# Mutating an antibody Fv against a Pedobacter CSD domain-containing protein

The target is a CSD domain-containing protein from Pedobacter.

Target sequence: MRLGTVKFYDDEKGFGLITPSNGGKDLVVSAQGLVDKIKTKNIVVFDLNFSNSNVEVIKVSVLKS

Starting Fv, with heavy chain (HC) and light chain (LC) each numbered sequentially: VH: EVQLVESGGGLVQPGGSLRLSCAASGFTFDISEIHWVRQAPGKGLEWVASIQTVQDKTSYADSVKGRFTISADTSKNTAYLQMNSLRAEDTAVYYCARGLQYSVYNFFPYWGQGTLVTVSS VL: DIQMTQSPSSLSASVGDRVTITCRASQSIGDELAWYQQKPGKAPKLLIYSAKYLSSGVPSRFSGSRSGTDFTLTISSLQPEDFATYYCQQDTNSPVTWITFGQGTKVEIK

A model of the two together, with the target as the first chain:
């Protein structure tokens, strides 16, 4: 489980950026990686998928406290 | 099929300039991370520069900072490496590589075949 | 800067041998390490990513592991096509991208 902040999400183009809370580069996320609709400034939780020579951002959901 | 094709290599004198191109196909270039990695004859691999095309965010190795500029033209699906003030130690095969899309890490499953740059009097 | 120290610089081995190559990071990099194979005149080929995961199409005789800042590539039973030069590569992504390769290990026929 990882935490991040949505920098933006472009519904028309189907991708956006998440800034990880623990530092590191901004991560590109696609519509296929989303569980919830996301928008700028949402705090999200996400996982990593290790397959096909890739480490993808998946299961992006909005954090509710 | 993912393809990366480098071009623009050749012979150049010290102090000269050269622009390399990396023509990309088979993936969404607009959201890609493109990297230049070089290898001097008989030597190991050296990372040179990176661009994250989504934000035009660039990074450079210290050995080239101030002399090389990486850029991308998303309308042409092409990345560029502008090399100025070239030195003999810049002689190498220059590879264009793609990072993983939608990825946390910069690992390179895709490479071009390389273009040779020779800096010699 | 993070330095990657790769050892040995070369080794000689026979088909069927177990081969182990080590890469040490000068500071903690977590699992952010990859291994590449390169044959003469060819671009590098990704073998292992995130320290231990096999890249697509890579034979299972290749494996990677980490102990602290020490990373190991193992070939359990060397095959004729495995004679090549191997590189480790780290990725530091804070605050900016910084990428470093090890010096390489040449695996030669004994």
């Amino acid at each position: 489980m990882r935490l991040g902040t949505v920098k933006f999400y472009d519904d028309e183009k189907g991708f956006g950026l998440i800034t990880p809370s623990n530092g590191g580069k901004d991560l590109v996320v696609s519509a296929q990686g989303l569980v919830d609709k996301i928008k700028t400034k949402n705090i999200v939780v996400f996982d990593l998928n290790f397959s096909n020579s890739n480490v993808e951002v998946i299961k992006v959901s909005v954090l509710k406290s | 099929e993912v393809q990366l094709v480098e071009s623009g290599g050749g012979l150049v004198q010290p102090g000269g300039s050269l622009r390399l191109s990396c023509a990309a196909s088979g993936f969404t270039f607009d959201i890609s991370e493109i990297h230049w990695v070089r290898q001097a004859p008989g030597k190991g691999l050296e990372w040179v520069a990176s661009i994250q095309t989504v934000q035009d965010k660039t990074s450079y190795a210290d050995s080239v900072k101030g002399r090389f500029t990486i850029s991308a033209d998303t309308s042409k699906n092409t990345a560029y490496l502008q090399m100025n003030s070239l030195r003999a130690e810049d002689t190498a095969v220059y590879y264009c590589a793609r990072g993983l899309q939608y990825s946390v890490y910069n690992f390179f499953p895709y490479w071009g075949q390389g273009t040779l740059v020779t800096v010699s009097s | 800067d993070i330095q990657m120290t790769q050892s040995p610089s070369s080794l000689s081995a026979s088909v069927g041998d177990r081969v182990t190559i080590t890469c040490r990071a000068s500071q903690s990099i977590g699992d952010e390490l990859a291994w590449y194979q390169q044959k003469p005149g060819k671009a590098p080929k990704l073998l292992i990513y995130s320290a231990k995961y096999l890249s697509s199409g890579v034979p299972s005789r290749f494996s990677g592991s980490r102990s602290g800042t020490d990373f190991t590539l193992t070939i359990s039973s060397l095959q004729p096509e495995d004679f090549a030069t191997y590189y480790c590569q780290q990725d530091t992504n804070s605050p900016v991208t910084w990428i470093t390769f090890g010096q390489g290990t040449k695996v030669e026929i004994k």

All structures and binding effects described here come from computation, not experiment.

## Design 1

HC Ile31→Phe and LC Tyr53→Ile change residues that rest against target Phe15 and Phe50, respectively. Predicted affinity is lower than for the starting Fv, which remains the incumbent. The new complex cannot be modelled reliably. Either mutation may spoil the fit against an aromatic ring, since hydrophobic contact depends on shape.

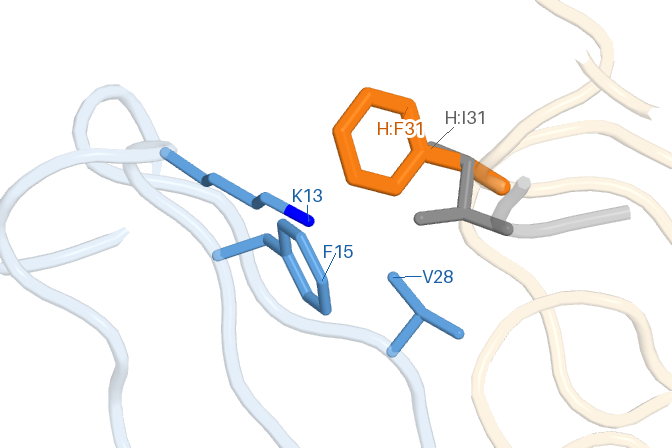
HC Ile31→Phe is shown with the old side chain gray, the new one orange, and target Lys13, Phe15 and Val28 blue. Throughout, dashed lines are the polar contacts of just the one model drawn; the description keeps to bonds found in a majority of the models.

## Design 2

LC Ser94→Thr adds a methyl group to a CDR-L3 residue that only grazes target Gly24. Predicted binding is essentially unchanged, and the incumbent stays. The threonine's placement is uncertain, but a conservative change at so marginal a contact plausibly matters little.

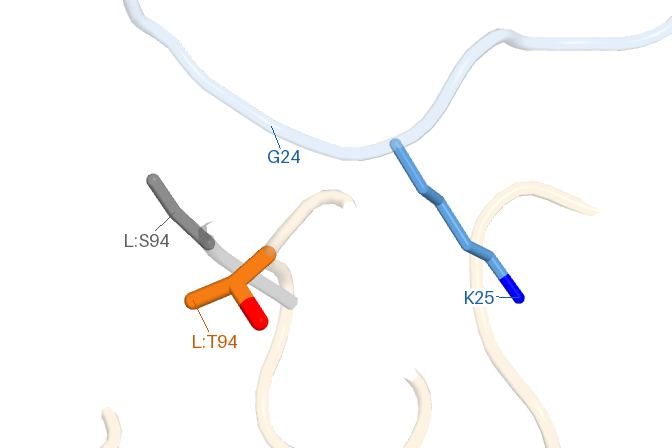
LC Ser94→Thr appears beside target Gly24 and Lys25.

## Design 3

HC Gln101→His and HC Tyr105→Ser both fall in CDR-H3, where the glutamine's backbone hydrogen-bonds to target Asn54 and the tyrosine lies against target Val55. The design is predicted to bind about as well as the incumbent and is not kept. No dependable structure explains why losing the aromatic ring is tolerated in this pairing.

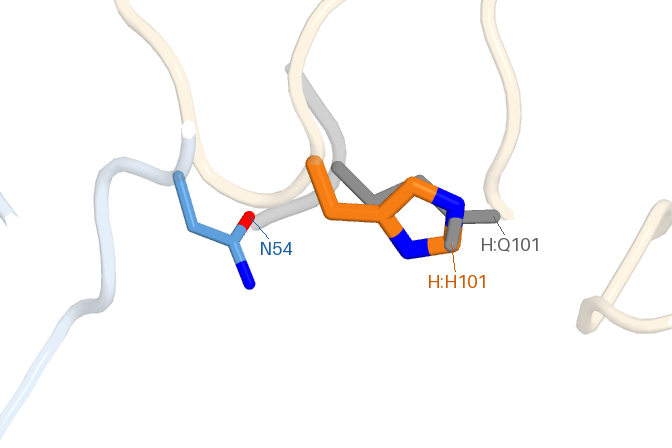
HC Gln101→His is drawn with target Asn54.

## Design 4

HC Gln101→Thr changes only the residue whose backbone bonds to target Asn54. Predicted affinity stays about level, so glutamine is retained. The new contacts are uncertain, although a bond made through the backbone would fit the apparent tolerance of both histidine and threonine.

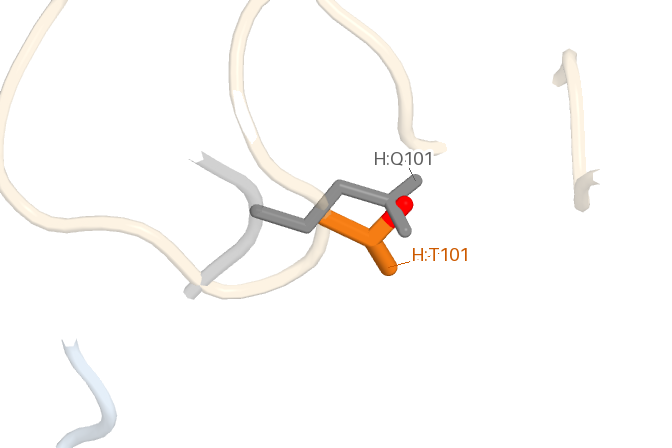
HC Gln101→Thr is seen in close-up.

## Design 5

HC Gln55→Arg replaces a CDR-H2 residue that hydrogen-bonds to target Lys7 and Asp26 and touches target Leu17. This design is expected to be a weaker binder and is set aside. Its geometry is unresolved. A neutral amide can partner both a lysine and an aspartate, whereas arginine may, in this background, lose more near the former than it gains from the latter.

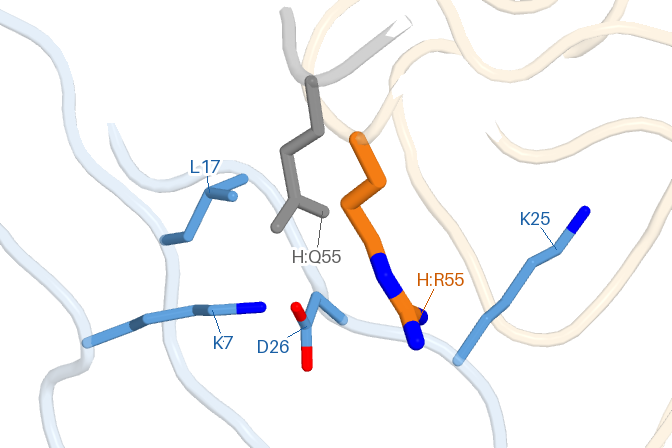
HC Gln55→Arg is shown among target Lys7, Leu17, Lys25 and Asp26.

## Design 6

HC Ile31→Met alters the contact with target Phe15, while LC Ser94→Asn alters the glancing one with target Gly24. Predicted binding is much the same, and neither mutation is adopted. HC Met31 keeps target Phe15 and also reaches Val28, and LC Asn94 brushes target Gly24 and Lys25. Flexible methionine may fit where a rigid phenylalanine does not, though neither is tested alone.

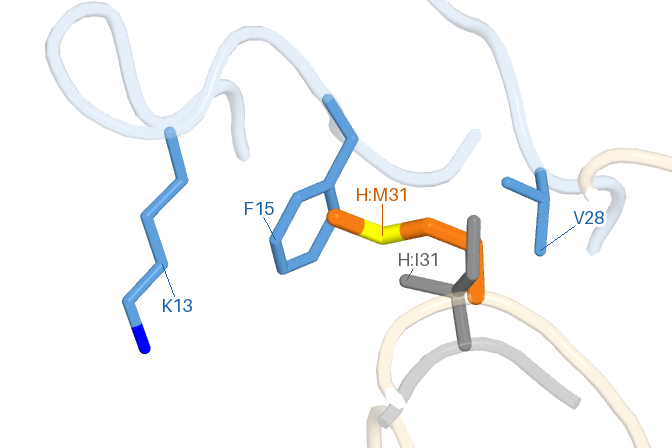
HC Ile31→Met appears with target Lys13, Phe15 and Val28.

## Design 7

HC Leu100→Trp, HC Tyr105→Glu and HC Pro109→Val reshape CDR-H3. The leucine sits against target Ser53 and Asn54, the tyrosine meets target Val55, and the proline has no lasting target contact. The design is predicted to bind worse and is dropped. Without a trustworthy model, the candidate causes are bulk against the target loop, charge beside a hydrophobic residue and altered CDR shape.

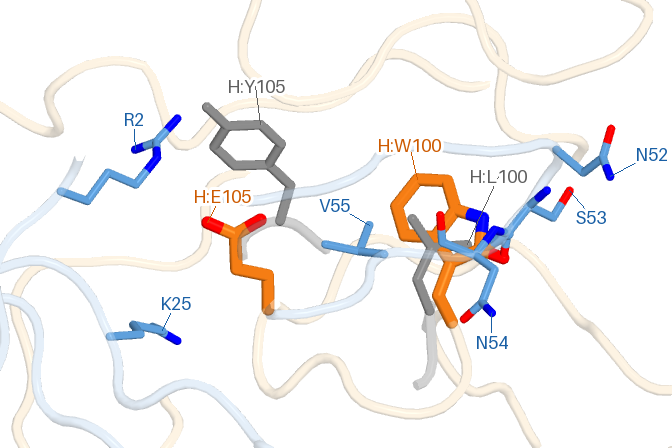
HC Leu100→Trp and HC Tyr105→Glu are drawn with target Arg2, Lys25 and Asn52 through Val55.

## Design 8

HC Gln55→Arg returns, now with HC Leu100→Lys. In the incumbent, the glutamine contacts target Lys7, Leu17 and Asp26, and the leucine contacts target Ser53 and Asn54. Predicted affinity is far higher, and this design becomes the incumbent.

HC Arg55 forms a salt bridge with target Asp26 and still touches Leu17, though it lies near the like charge of target Lys7. HC Lys100 stays against target Asn54 and hydrogen-bonds to the backbone of Asn52. Elsewhere, HC Tyr105 gains contact with target Leu48, and HC Phe107 with target Val55. Because the arginine alone is unfavorable, the lysine appears essential to the gain, whether by itself or in cooperation. Its long chain and terminal amine probably suit this polar loop better than leucine does.

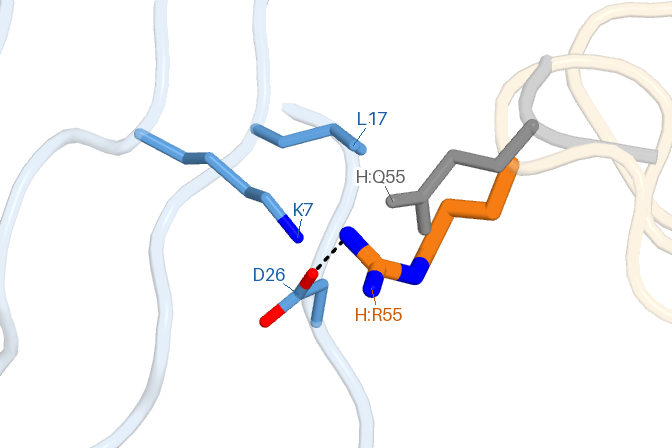
HC Gln55→Arg is shown with target Lys7, Leu17 and Asp26.

## Design 9

HC Gln52→Asp, HC Val54→Ile and HC Asp56→Gly all lie in CDR-H2. Only the valine consistently touches the target, at Phe8 and Phe15. Predicted binding is improved, and all three mutations pass into the new incumbent.

HC Ile54 lies against target Phe15 and Val28, while HC Asp52 and Gly56 make no steady contact. LC Tyr49 gains target Phe50, and LC Pro95 loses target Gly24. The larger isoleucine may fill the hydrophobic surface better, but its companions could equally help by adjusting the loop.

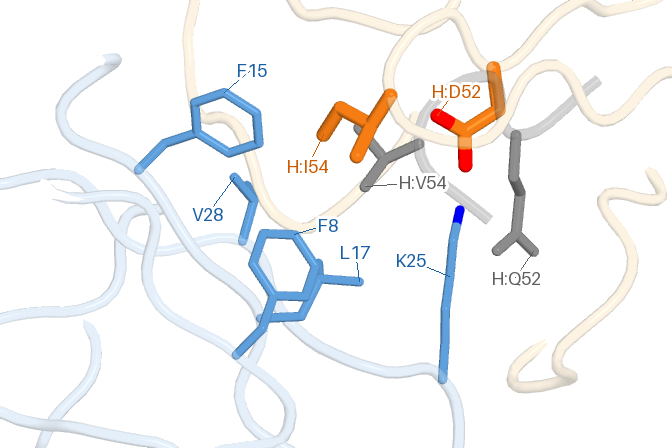
HC Val54→Ile and HC Gln52→Asp appear with target Phe8, Phe15, Leu17, Lys25 and Val28.

## Design 10

HC Lys100→Ser is combined with LC Tyr53→Asn and LC Trp98→Leu. The lysine engages target Asn52 and Asn54, the tyrosine leans on target Phe50, and the tryptophan has no regular target partner. The design is expected to be a much weaker binder, so the incumbent stands.

HC Ser100 bonds to the backbone of target Ser53 instead of Asn52, LC Asn53 still meets target Phe50, and LC Ser56 loses a hydrogen bond to target Ser53. Serine's shorter reach and the loss of an aromatic partner for target Phe50 are both plausible costs.

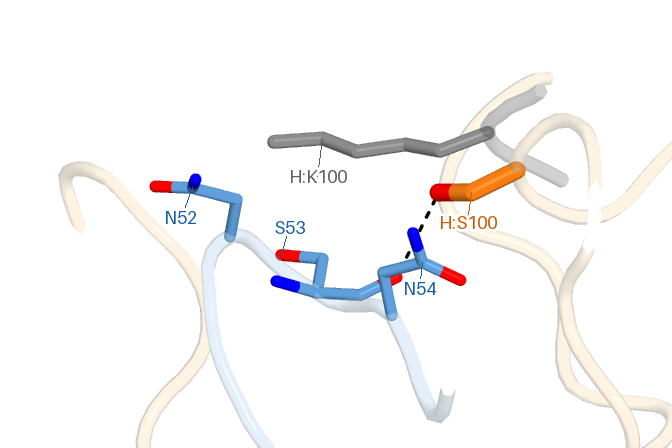
HC Lys100→Ser is drawn beside target Asn52, Ser53 and Asn54.

## Design 11

HC Arg55→Gln restores the original residue, and HC Ser103→Ala removes a hydroxyl. In the present incumbent, the arginine contacts only target Leu17, and the serine hydrogen-bonds to target Asn54. Predicted binding is sharply reduced, and the pair is discarded.

HC Gln55 still touches target Leu17, but HC Ala103 only skims target Leu27 and Val55. The bonds from HC Lys100 and Val104 to the target backbone disappear, and target Lys25 switches its salt bridge from HC Glu33 to LC Asp91. The hydroxyl may help hold CDR-H3 in register, although the reversion could also contribute.

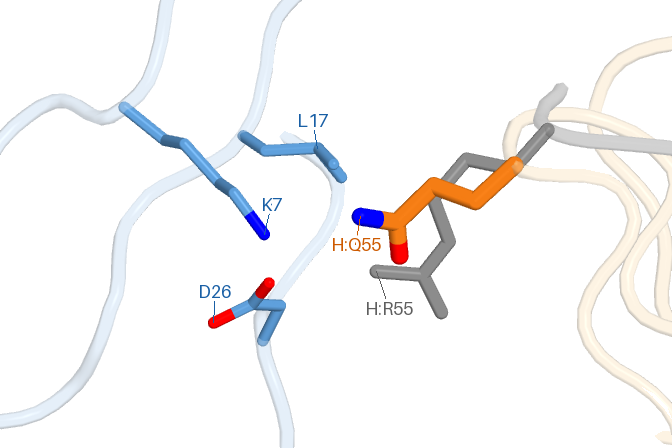
HC Arg55→Gln is shown near target Lys7, Leu17 and Asp26.

## Design 12

HC Arg55→Ala and HC Ser103→Asn revisit the same contacts with target Leu17 and Asn54. Predicted affinity is far lower than the incumbent's, and neither is kept. HC Ala55 scarcely reaches target Leu17, and HC Asn103 bonds to the backbone of target Val55 instead of to Asn54. Target Lys25 again changes partners, and LC Tyr49 leaves target Phe50. Lost packing, the redirected bond or both could be responsible.

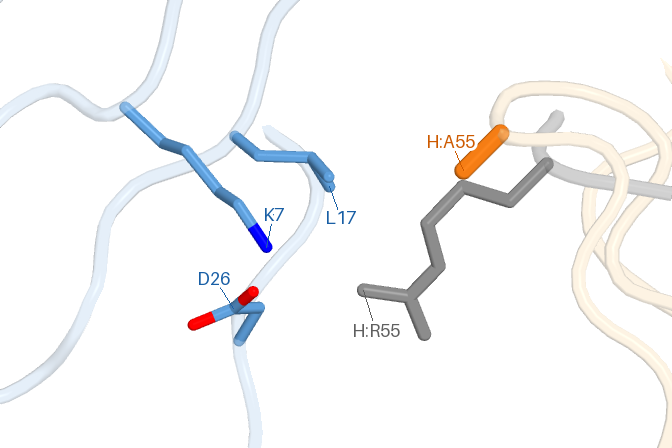
HC Arg55→Ala appears with target Lys7, Leu17 and Asp26.

## Design 13

HC Tyr105→Gly, HC Pro109→Gly and LC Tyr53→Asp remove three rings. The HC tyrosine covers target Leu48 and Val55, the proline grazes target Ser53, and the LC tyrosine meets target Phe50. The design is predicted to bind much worse, leaving the incumbent in place. No reliable structure emerges, but the glycines probably loosen CDR-H3, and neither glycine nor aspartate offers much to a hydrophobic patch.

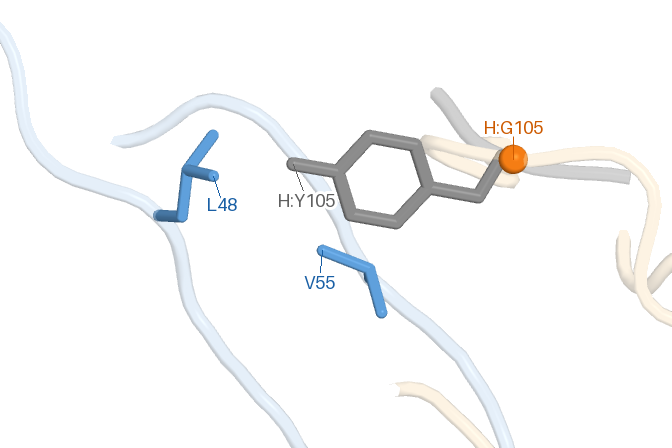
HC Tyr105→Gly is overlaid on the incumbent's pose, with target Leu48 and Val55.

## Design 14

HC Arg55→Glu and HC Lys100→Asp reverse two charges, the first beside target Leu17 and the second at target Asn52 and Asn54. A far weaker binder is expected, and the incumbent is retained.

HC Glu55 forms a salt bridge with target Lys7 but sits near the negative charge of target Asp26. HC Asp100 still touches target Asn54 but loses the bond to the Asn52 backbone. A carboxylate cannot replace lysine as a hydrogen-bond donor, and this loss, the repulsion or both may outweigh the new bridge.

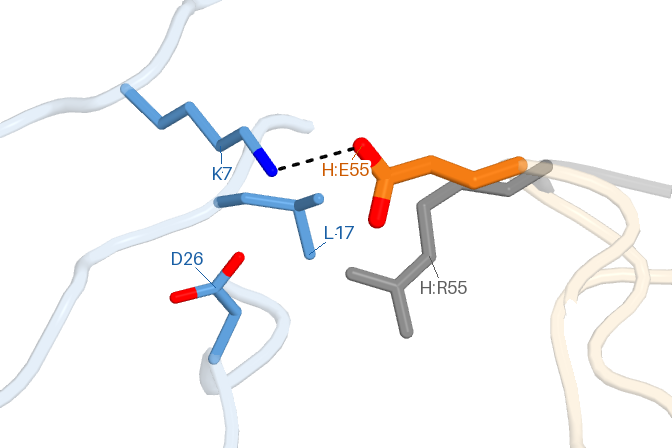
HC Arg55→Glu is drawn with target Lys7, Leu17 and Asp26.

## Design 15

LC Trp98→Val shrinks a CDR-L3 residue with no persistent target contact. Predicted affinity is about the same, and tryptophan stays. The valine likewise finds no partner, and LC Tyr49 loses contact with target Phe50 at no evident cost. This tolerance suggests that the other two mutations matter more in design 10, although leucine need not behave like valine.

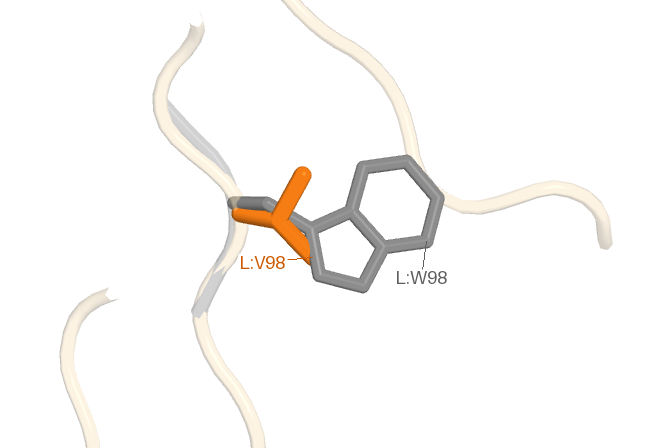
LC Trp98→Val is seen in close-up.

## Design 16

HC Thr53→Leu places a larger, nonpolar side chain at a CDR-H2 position that does not steadily touch the target. The design is predicted to bind better and becomes the incumbent. The leucine makes no steady contact either, but HC Asp30 gains a salt bridge with target Lys13, and HC Lys100 settles against target Ser53. The effect is therefore probably indirect, perhaps through repositioning of neighboring loops.

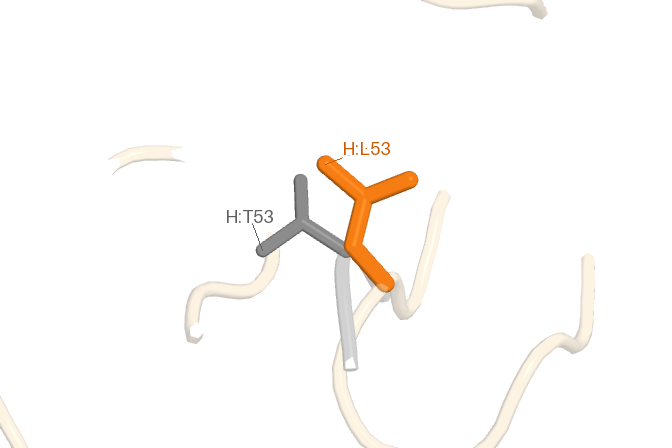
HC Thr53→Leu is shown at close range.

## Design 17

HC Arg55→His is paired with LC Ser56→Arg. The HC arginine now lies along target Leu17 and the like-charged Lys25 and bonds to the backbone of target Asp26, while the LC serine hydrogen-bonds to target Ser53. Predicted binding is greatly reduced, and the incumbent holds. The new arrangement is uncertain, but histidine may fall short of the target backbone, or the incoming arginine may crowd target Ser53.

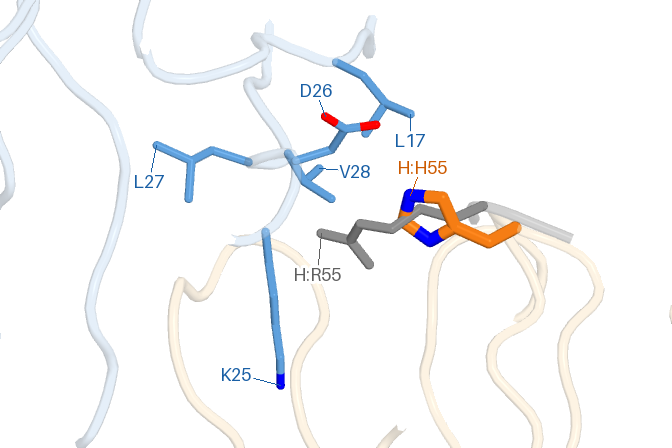
HC Arg55→His appears with target Leu17 and Lys25 through Val28.

## The final design and the target's preferences

Design 16 is the best overall: VH: EVQLVESGGGLVQPGGSLRLSCAASGFTFDISEIHWVRQAPGKGLEWVASIDLIRGKTSYADSVKGRFTISADTSKNTAYLQMNSLRAEDTAVYYCARGKQYSVYNFFPYWGQGTLVTVSS VL: DIQMTQSPSSLSASVGDRVTITCRASQSIGDELAWYQQKPGKAPKLLIYSAKYLSSGVPSRFSGSRSGTDFTLTISSLQPEDFATYYCQQDTNSPVTWITFGQGTKVEIK

It carries HC Gln52→Asp, Thr53→Leu, Val54→Ile, Gln55→Arg, Asp56→Gly and Leu100→Lys, with the LC unchanged. Its predicted affinity is far higher than that of the starting Fv, and its interface is modelled with confidence.

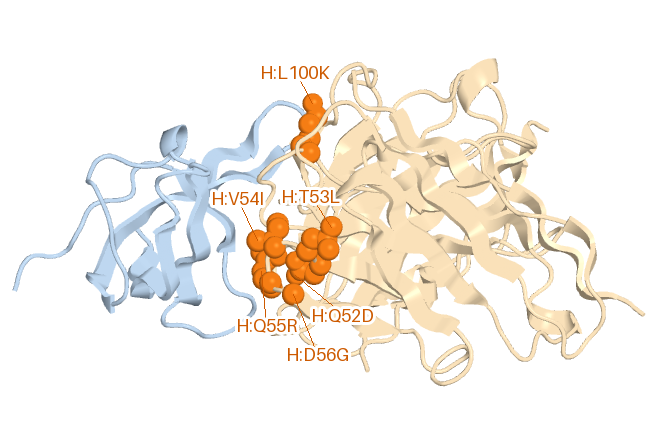
The whole final complex shows the target in pale blue, the binder in pale orange and the side chains that differ from the start as orange spheres.

The predictions favor hydrogen-bonding partners for the target's polar stretch from Asn52 to Asn54: a long donor at HC 100, best supplied by lysine, and small serines at HC 103, LC 55 and LC 56. They favor arginine at HC 55 in the company of HC Lys100, but not alone. Acidic HC Asp30 and Glu33 complement target Lys13 and Lys25.

Hydrophobic contacts complete the modelled interface. Aliphatic HC Ile31 and Ile54 cover target Phe15, Leu17 and Val28, with HC Tyr102 alongside and HC Leu53 apparently helping indirectly. HC Val104 pairs its backbone with that of target Val55, while tyrosines at HC 105, LC 49 and LC 53 cover target Val55 and Phe50. HC 101, LC 94 and LC 98 tolerate the substitutions tried.

The predictions disfavor making HC 55 and 100 acidic, shortening HC 55 while replacing HC Ser103, and stripping several rings at once. Designs with bulky replacements at HC 31, HC 100 or LC 56 also fare poorly. These warnings come from grouped mutations, so they apply more firmly to the combinations than to any single residue.